# Antibody variants against a bacterial winged helix-turn-helix regulator

The target is a bacterial winged helix-turn-helix transcriptional regulator.

Target sequence: MTDVVSGACRALAHPVRRALLRSMSAGECDVGHLCTGAALDQPTVSKHLAALRRAGLVQVRVDGPRRCYSLAHPETLRPLLALLEELANRDDAAER

Starting antibody Fv, with heavy (HC) and light (LC) chains each numbered sequentially: VH: EVKLVESEGGLVQPGSSMKFSCTASGFTLRNRAMAWVRQVPGKGLEWVANINSELPVTDYLDSLKSRFIISRDNAKNILYLQMSSLKSEDTATYYCARSGFFNGMAYWGQGTTLTVSS VL: DIVMTQSQKFMSTSVGDRVSVTCKASQNLKNFVAWYQQKPGQSPKALIYSTNKRHSGVPDRFTGSGSGTDFTLTINNVQSEDLAYFCQQSYGRLITFGGGTKLEIK

The predicted pose of the binder on its target:
């Protein structure tokens, strides 16, 4: 079995999963909101959410027929995502 | 270099619609979150809307979300703000900005002025 | 909504002075605060992100500090232009700005 850090890194490598994490950073989001706002179908979003959940990055709360997702460790993950954003901003020259 | 250039502003009557465009150069719009921010002369800055990167999740100032639509054309590298049912309160200079989701707005356009007056 | 309060709308100062512009948040922001400078007739310019990190090309006479609910932009060697400074939070879903602080140079 792979270590926890490797699992998290693999989950974070996909840009769709990073975008979903950013959307959840301001608070809990249901799958319908994520699908509608992102113009992605529900099977696609659910597949990525499952991968994020398996990596321990998100948690789910069932609210009747709705599944609501949030960051599992927001005090750790929000700063991490902000640092990744900072790193990406330093690569503006690479887009030339 | 990174540049953001808003389309020409205008004078319109209340109830009218208007669409601003913002042309981005020096970076690929597809990979960046973008925002519109407005400023009434003599007042502070007011965030209008954001659109995220590859998942174009949009967020709006609550009072505007029924009337304003942020969108983008990644092939043309253009950000849009569609404004409908305009009111005198919408009179402001509108700025296009490259928004960081966590780290603020690193780059701003020169601004374009909307005047809504009878 | 997270309210950002800049209690001093105007501050008098002189060229060469050190001045501190403050911003208070209505809730704990951790370190998700940015600062902007705006010259008359111009768009805002980014100065600081993540409370204390300078954007590229920003002189080191601008420093950011604070945590939680209290944030400060310190400006050393104030220049001769009247300039406005705005704080911004990026912790919540809705982005909000402080009302701004304008330096009046004597």
């Amino acid at each position: 079995m792979t270590d926890v850090v490797s699992g998290a890194c693999r989950a974070l490598a996909h840009p769709v999963r990073r975008a979903l994490l950013r959307s959840m950073s301001a608070g809990e989001c249901d799958v319908g909101h994520l699908c509608t706002g992102a113009a992605l179908d529900q099977p696609t979003v659910s597949k990525h959410l499952a991968a994020l959940r398996r990596a321990g990055l998100v948690q789910v709360r069932v609210d009747g027929p709705r599944r609501c997702y949030s960051l599992a460790h927001p005090e750790t993950l929000r700063p991490l995502l902000a640092l990744l954003e900072e790193l990406a901003n330093r690569d503006d020259a690479a887009e030339r | 270099e990174v540049k953001l250039v808003e389309s020409e502003g205008g004078l319109v009557q209340p109830g009218s619609s208007m669409k601003f465009s913002c042309t981005a150069s020096g970076f690929t719009l597809r990979n960046r979150a973008m925002a519109w921010v407005r400023q009434v002369p003599g007042k502070g800055l007011e965030w209008v809307a954001n659109i995220n990167s590859e998942l174009p999740v949009t967020d709006y100032l609550d009072s505007l979300k029924s009337r304003f639509i942020i969108s983008r054309d990644n092939a043309k590298n253009i950000l849009y703000l569609q404004m409908s049912s305009l009111k005198s309160e919408d009179t402001a200079t509108y700025y296009c900005a490259r928004s960081g989701f966590f780290n603020g707005m690193a780059y701003w356009g020169q601004g374009t002025t909307l005047t809504v007056s009878s | 909504d997270i309210v950002m309060t800049q209690s001093q709308k105007f501050m008098s100062t002189s060229v060469g002075d050190r001045v501190s512009v403050t911003c208070k948040a209505s809730q704990n922001l951790k370190n998700f605060v940015a600062w902007y400078q705006q010259k008359p007739g111009q768009s805002p310019k980014a100065l600081i992100y993540s409370t204390n990190k300078r954007h590229s090309g920003v002189p080191d006479r601008f420093t950011g500090s604070g945590s939680g609910t209290d944030f400060t932009l310190t400006i050393n060697n104030v220049q001769s232009e009247d300039l406005a400074y705005f704080c911004q939070q990026s912790y919540g879903r809705l982005i909000t700005f402080g009302g701004g602080t304008k330096l009046e140079i004597k």

All structures here are computer models, and every effect on binding is a prediction, not a measurement.

## The HC CDR3 loop and its neighbors

The first mutant is HC Phe101Met + LC Lys53Tyr + LC Tyr91Pro. HC Phe101 lies against target Arg22, LC Lys53 forms a salt bridge with Glu86, and LC Tyr91 rests on Arg78 (residues without a chain label are the target's). Predicted affinity decreases sharply. No reliable complex emerges, possibly because two aromatic contacts and a charge pair disappear together.

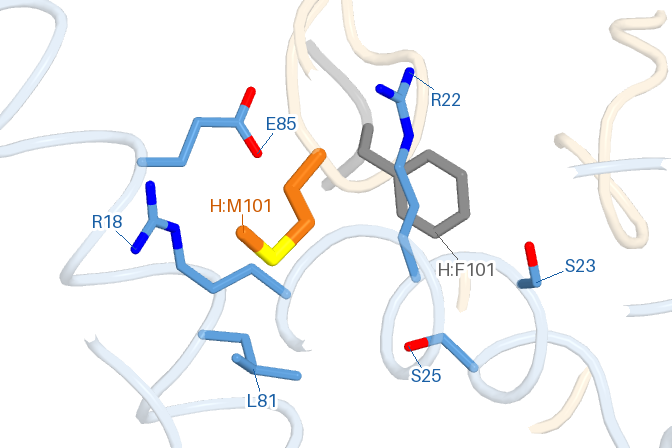
HC Phe101Met near Arg22 and Glu85, with the old side chain gray, the new one orange and target residues blue. Only one of the repeated predictions is pictured each time, with dashes for its possible hydrogen bonds; the text follows the consensus of the predictions, so the two can differ.

HC Leu55Tyr + HC Val57Asp + HC Phe102Ile alters two loops. In CDR2, HC Leu55 touches Val16 and HC Val57 touches Gly37 and Ala38, while in CDR3, HC Phe102 sits among Arg22, Ser25, Leu81, Ala82 and Glu85. The mutant ranks far lower, and its placement is uncertain. Aspartate may suit the nonpolar patch poorly, and isoleucine may not fill the ring's space.

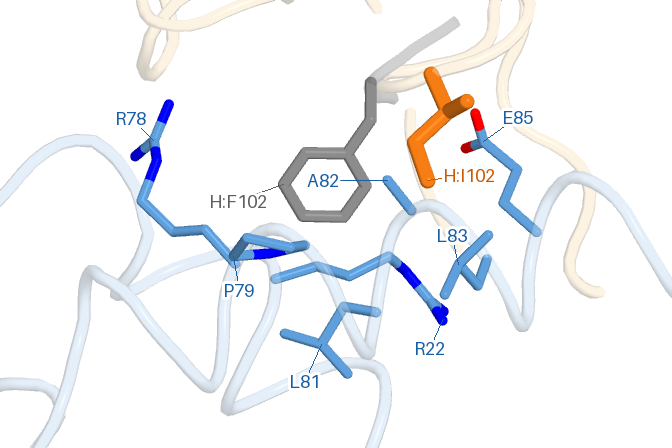
HC Phe102Ile overlaid on the earlier pose, near Arg22, Leu81, Ala82 and Glu85.

HC Phe102Arg + HC Asn103His replaces the same phenylalanine and its neighbor, which hydrogen-bonds to Glu85 and the Ala82 backbone. The pair is predicted to be highly damaging. Without a dependable model the cause is open, but placing a charge beside Leu81 and two target arginines is plausibly costly.

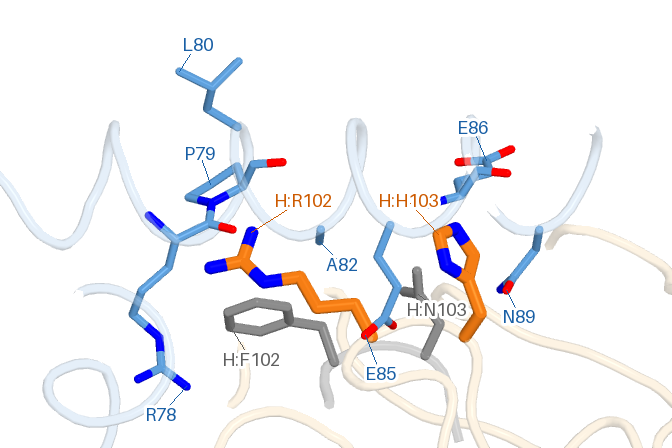
HC Phe102Arg + HC Asn103His overlaid on the earlier pose, near Arg78, Ala82, Glu85 and Glu86.

## The CDR1 loops and the target's C-terminal region

In HC Gly100Asp + LC Phe32Trp, the original glycine grazes Glu85 and the phenylalanine lies against Arg78. Predicted affinity decreases. The binding mode is unresolved, though an aspartate so near Glu85 could be repelled.

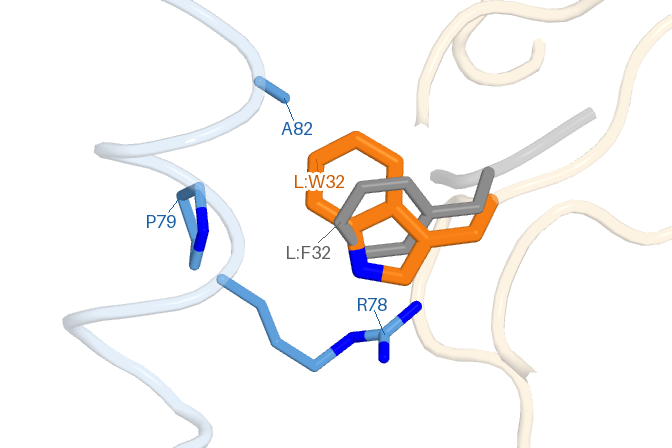
LC Phe32Trp with Arg78, Pro79 and Ala82.

HC Arg32Lys + LC Phe32Trp pairs that tryptophan with a different change. HC Arg32 forms salt bridges with Asp92 and Glu95 and a hydrogen bond to the Ala88 backbone. This mutant ranks higher and becomes the running best. The lysine keeps only the Asp92 bridge, while the tryptophan spans Arg78, Pro79 and Ala82. HC Phe102 and the LC Ser90 backbone also reach Arg78, and LC Lys30 meets Glu75. Broader coverage of this helix may explain the gain, and the contrast points to HC Asp100 as the previous mutant's likely liability.

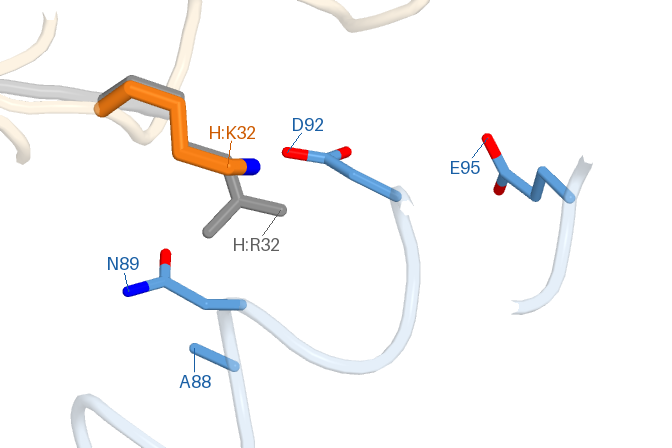
HC Arg32Lys with Ala88, Asn89, Asp92 and Glu95.

## The rim and center of the interface

HC Phe27His + HC Val57Thr + HC Gly100Ser + LC Gly92Arg changes residues that only brush Asp92, Gly37, Glu85 and Ala26, respectively. Predicted affinity increases, and all four changes enter the running best. HC His27 now meets Asp91, HC Thr57 rests on Ala38, and HC Ser100 hydrogen-bonds to Glu85. LC Arg92 and LC Tyr91 both contact Ala26. Firming up these marginal contacts apparently outweighs the loss of HC Asn103's hydrogen bonds to Ala82 and Glu85, although no single change can be credited.

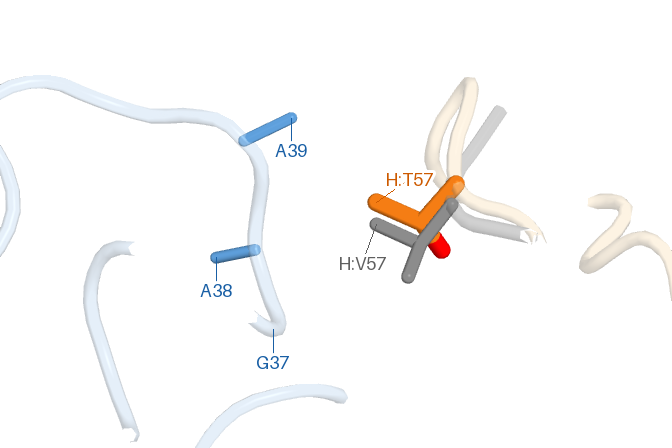
HC Val57Thr near Gly37, Ala38 and Ala39, with the old binder overlaid on the new pose.

HC Phe102Leu + LC Arg92Thr replaces the ring lying between Arg22 and the Arg78–Glu85 stretch, along with the arginine on Ala26. The combination is predicted to be tolerated, ranking about level, and the running best stands. The leucine retains only Arg78 and Ala82, and the threonine still touches Ala26. HC Arg98 and HC Ser100 lose polar contacts, but HC Thr28 and HC Lys32 gain bonds to Asp92, which may compensate. An aromatic ring at HC 102 thus appears not to be essential.

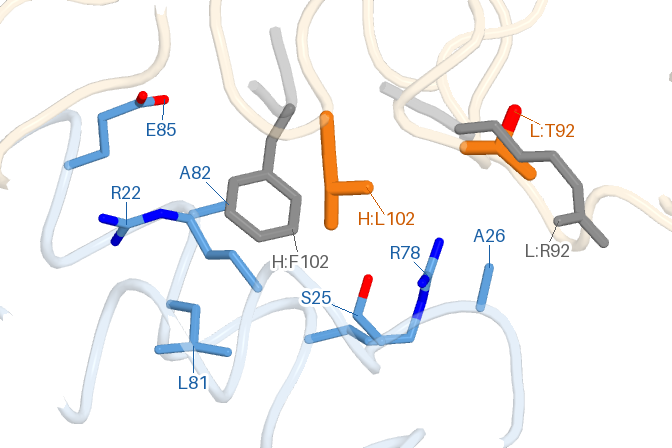
HC Phe102Leu + LC Arg92Thr with Arg22, Ala26, Arg78 and Ala82.

The next mutant is HC Arg98Gly + HC Phe101Asn + LC Ser90Ala + LC Tyr91Thr. HC Arg98 bonds to Asp91 and the Asn89 backbone, and HC Phe101 covers Arg22. Both LC residues make backbone hydrogen bonds to Arg78, and the tyrosine also lies against it and Ala26. Predicted affinity falls steeply. The antibody finds no consistent position, probably because so much contact surface is removed at once.

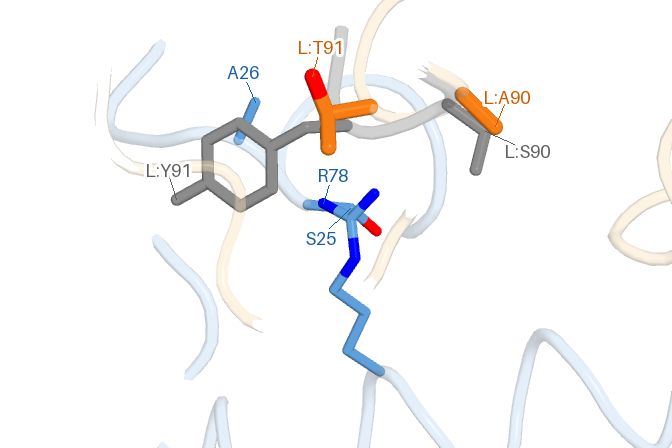
LC Tyr91Thr + LC Ser90Ala overlaid on the earlier pose, near Ser25, Ala26 and Arg78.

HC Asn52Gln + HC Ser99Met + LC Arg92Ser involves lighter contacts: HC Asn52 has no stable partner, HC Ser99 skims Asn89, and LC Arg92 touches Ala26. The mutant ranks much lower and gives no trustworthy complex. The old contacts do not explain this, though the longer HC side chains might disturb their loops.

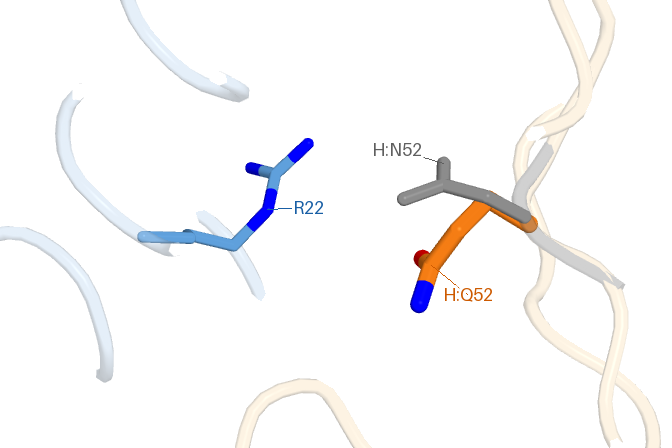
HC Asn52Gln overlaid on the earlier pose, near Arg22.

HC His27Arg + HC Ala33His + HC Phe101Ser + LC Trp32Lys spans both chains. HC His27 contacts Asp91, HC Ala33 just reaches Asn89, HC Phe101 covers Arg22, and LC Trp32 covers Arg78, Pro79 and Ala82. These changes are predicted to be severely damaging. The complex is poorly defined, but losing the rings over both arginines and putting a lysine beside Arg78 are plausible causes.

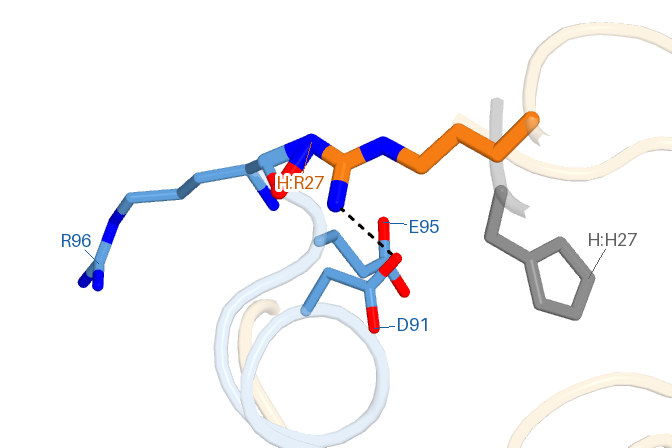
HC His27Arg with Asp91, Glu95 and Arg96.

## HC CDR2, LC CDR3 and the target's N-terminal helix

In HC Ala33Leu + HC Glu54Lys + LC Ser90Arg, the alanine lies at the edge of Asn89 and the serine's backbone bonds to Arg78. HC Glu54 touches Pro15 and forms salt bridges with Arg18 and Arg22. Predicted affinity decreases greatly. No convincing arrangement is found, consistent with repulsion between the new positive charges and the target's arginines.

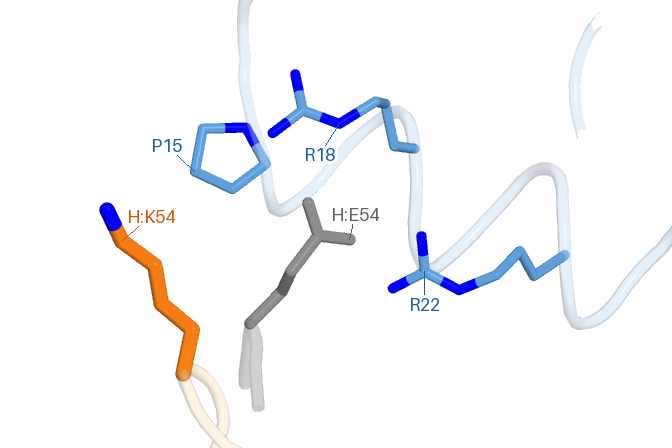
HC Glu54Lys with Pro15, Arg18 and Arg22.

HC Leu55Ile + LC Asn52Thr + LC Tyr91Leu follows. HC Leu55 contacts Val16, Ala19 and Ala38, LC Asn52 has no lasting contact, and LC Tyr91 sits between Ala26 and Arg78. The set is predicted to be advantageous and is carried into the running best. The isoleucine covers Pro15, Val16 and Ala19, the leucine lies on Ser25 and Ala26, and the threonine stays clear. HC Asn103 regains the Ala82 backbone and LC Tyr49 engages Glu86, while the bonds from HC Ser100 to Glu85 and from LC Lys30 to Glu75 are lost. Aliphatic side chains may simply fit these largely nonpolar patches better.

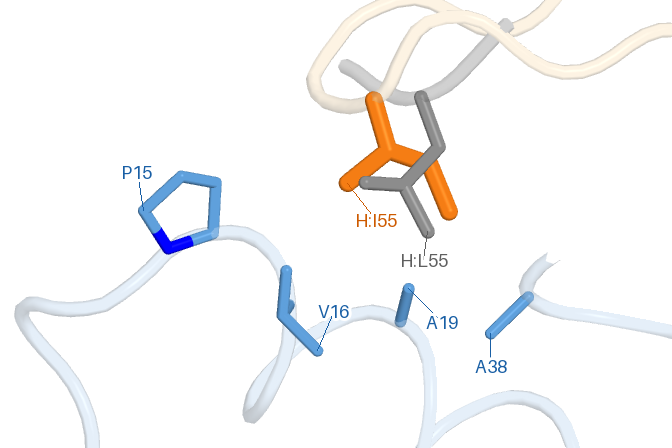
HC Leu55Ile with Pro15, Val16, Ala19 and Ala38.

## Around Glu85 and Glu86

HC Gly26Lys + HC Asn103Arg + LC Ser90Asn changes a glycine that brushes Asp91, the asparagine bonded to the Ala82 backbone, and a serine now without a steady partner. The mutant ranks lower. HC Lys26 grazes Arg96, LC Asn90 finds no partner, and HC Arg103 forms a salt bridge with Glu86. HC Ser100 regains Glu85, but LC Tyr49 loses its hydrogen bond to Glu86, LC Trp32 leaves Pro79, and HC Phe102 leaves Ser25. The new bridge seems to come at the expense of existing contacts.

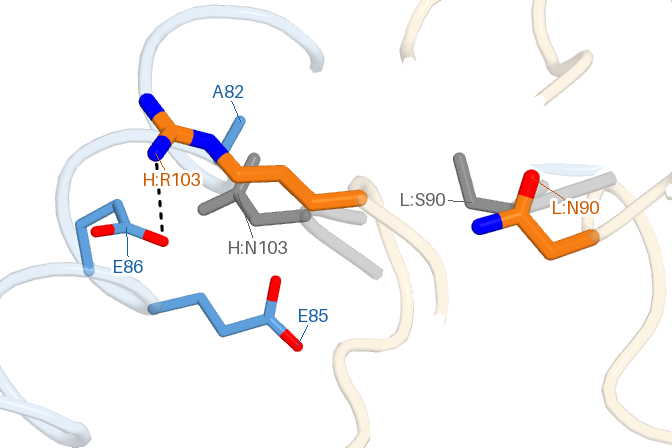
HC Asn103Arg + LC Ser90Asn with Ala82, Glu85 and Glu86.

HC Ser100Thr + HC Phe102Ile + LC Trp32Glu + LC Arg93Leu replaces both rings that contact Arg78 and Ala82. HC Ser100 is only lightly in touch with Glu85 and Asn89, as is LC Arg93 with Ser23 and Gly37. Predicted affinity drops markedly, and the docking is unreliable. Glutamate could in principle pair with Arg78, but probably cannot replace tryptophan's broad surface.

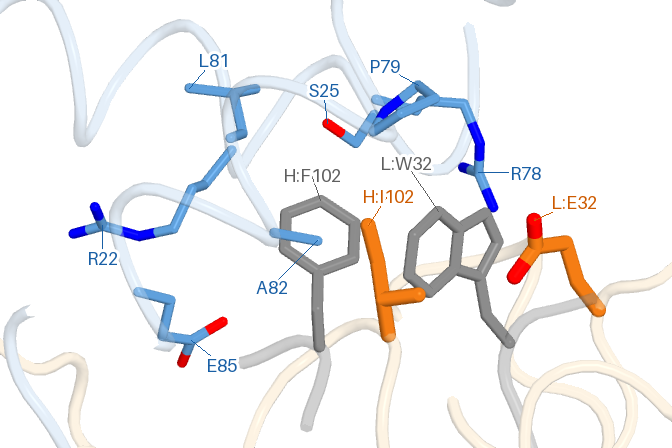
HC Phe102Ile + LC Trp32Glu with Arg22, Arg78, Pro79 and Ala82.

HC Gly26Lys + HC Asn52Asp + HC Asn103Arg revisits the positions near Asp91 and Ala82 and adds a charge at a residue with no regular contact. It ranks far lower. HC Asp52 forms a salt bridge with Arg22, but the antibody shifts: HC Phe102 leaves Arg22, LC Tyr49 leaves Glu86, and HC Arg98 approaches the like-charged Arg96. HC Arg103 only skims Glu86, and HC Lys26 has no partner. Added contacts with Asp92 and Gly37 apparently cannot offset the disruption.

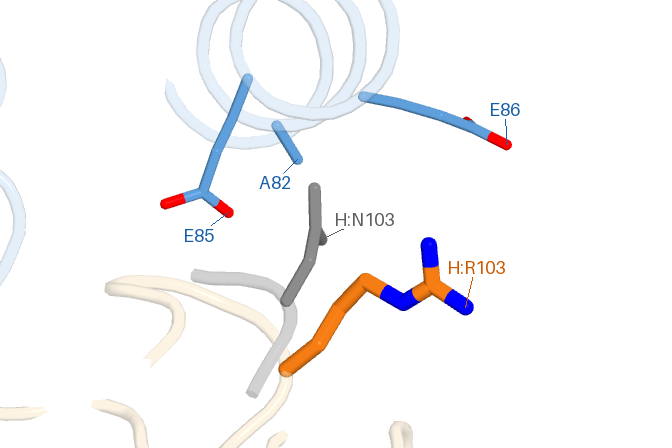
HC Asn103Arg with Ala82, Glu85 and Glu86.

HC Gly26Lys + HC Asn103Arg changes just the glycine near Asp91 and the asparagine bonded to Ala82. Predicted affinity decreases, though less severely. The lysine remains unpaired, and the arginine bridges to Glu86 while LC Tyr49 loses it, suggesting competition for that glutamate despite gains at Asp91, Glu95 and Glu85. The comparison attributes the previous mutant's extra penalty to HC Asn52Asp.

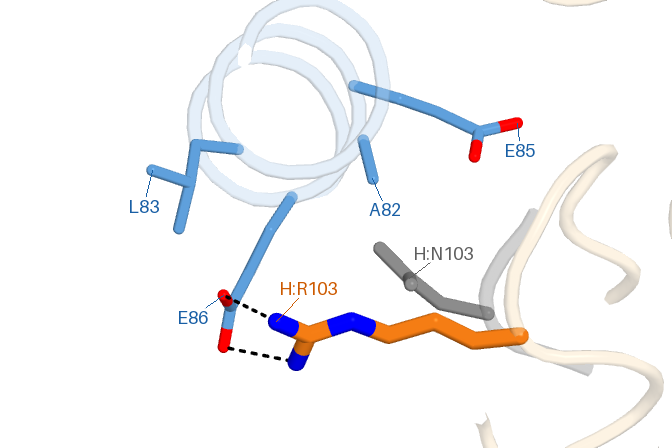
HC Asn103Arg with Ala82, Leu83, Glu85 and Glu86.

## The complete interface

The best design carries HC Phe27His + HC Arg32Lys + HC Leu55Ile + HC Val57Thr + HC Gly100Ser and LC Phe32Trp + LC Asn52Thr + LC Tyr91Leu + LC Gly92Arg. It ranks far higher than the start, with moderate confidence in its modeled interface.

Final sequences: VH: EVKLVESEGGLVQPGSSMKFSCTASGHTLRNKAMAWVRQVPGKGLEWVANINSEIPTTDYLDSLKSRFIISRDNAKNILYLQMSSLKSEDTATYYCARSSFFNGMAYWGQGTTLTVSS VL: DIVMTQSQKFMSTSVGDRVSVTCKASQNLKNWVAWYQQKPGQSPKALIYSTTKRHSGVPDRFTGSGSGTDFTLTINNVQSEDLAYFCQQSLRRLITFGGGTKLEIK

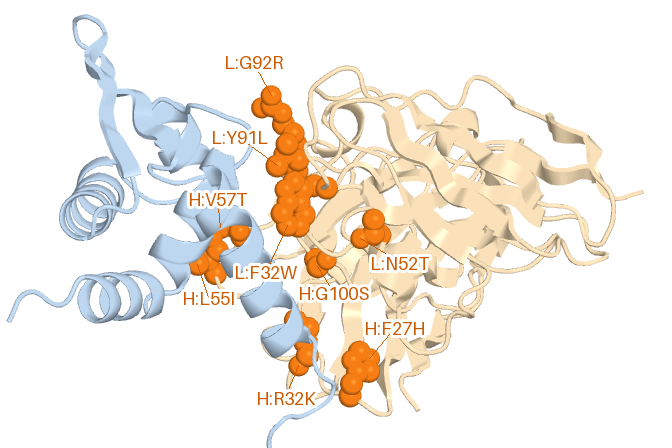
The final complex, with the target pale blue, the binder pale orange and side chains that differ from the start as orange spheres.

The predictions favor broad hydrophobic coverage at the center: tryptophan at LC 32 over Arg78, Pro79 and Ala82, phenylalanine at HC 101 against Arg22, and phenylalanine, or possibly leucine, at HC 102. On the flanks they favor isoleucine at HC 55 on Pro15, Val16 and Ala19, threonine at HC 57 on Ala38 and Ala39, and leucine at LC 91 on Ser25 and Ala26. Arginine or threonine can cover Ala26 from LC 92.

The favored polar contacts are HC Glu54 with Arg18 and Arg22, LC Tyr49 and LC Lys53 with Glu86, and hydrogen bonds from HC Arg98 and HC Asn103 to the Asn89 and Ala82 backbones. Since changes came in groups, most of these preferences are inferred.

The models argue against stripping several central rings at once, placing positive charge beside the target's arginines, or putting an acid next to Glu85. They also disfavor new salt bridges that displace established contacts, as seen in mutants carrying HC Asp52 or HC Arg103.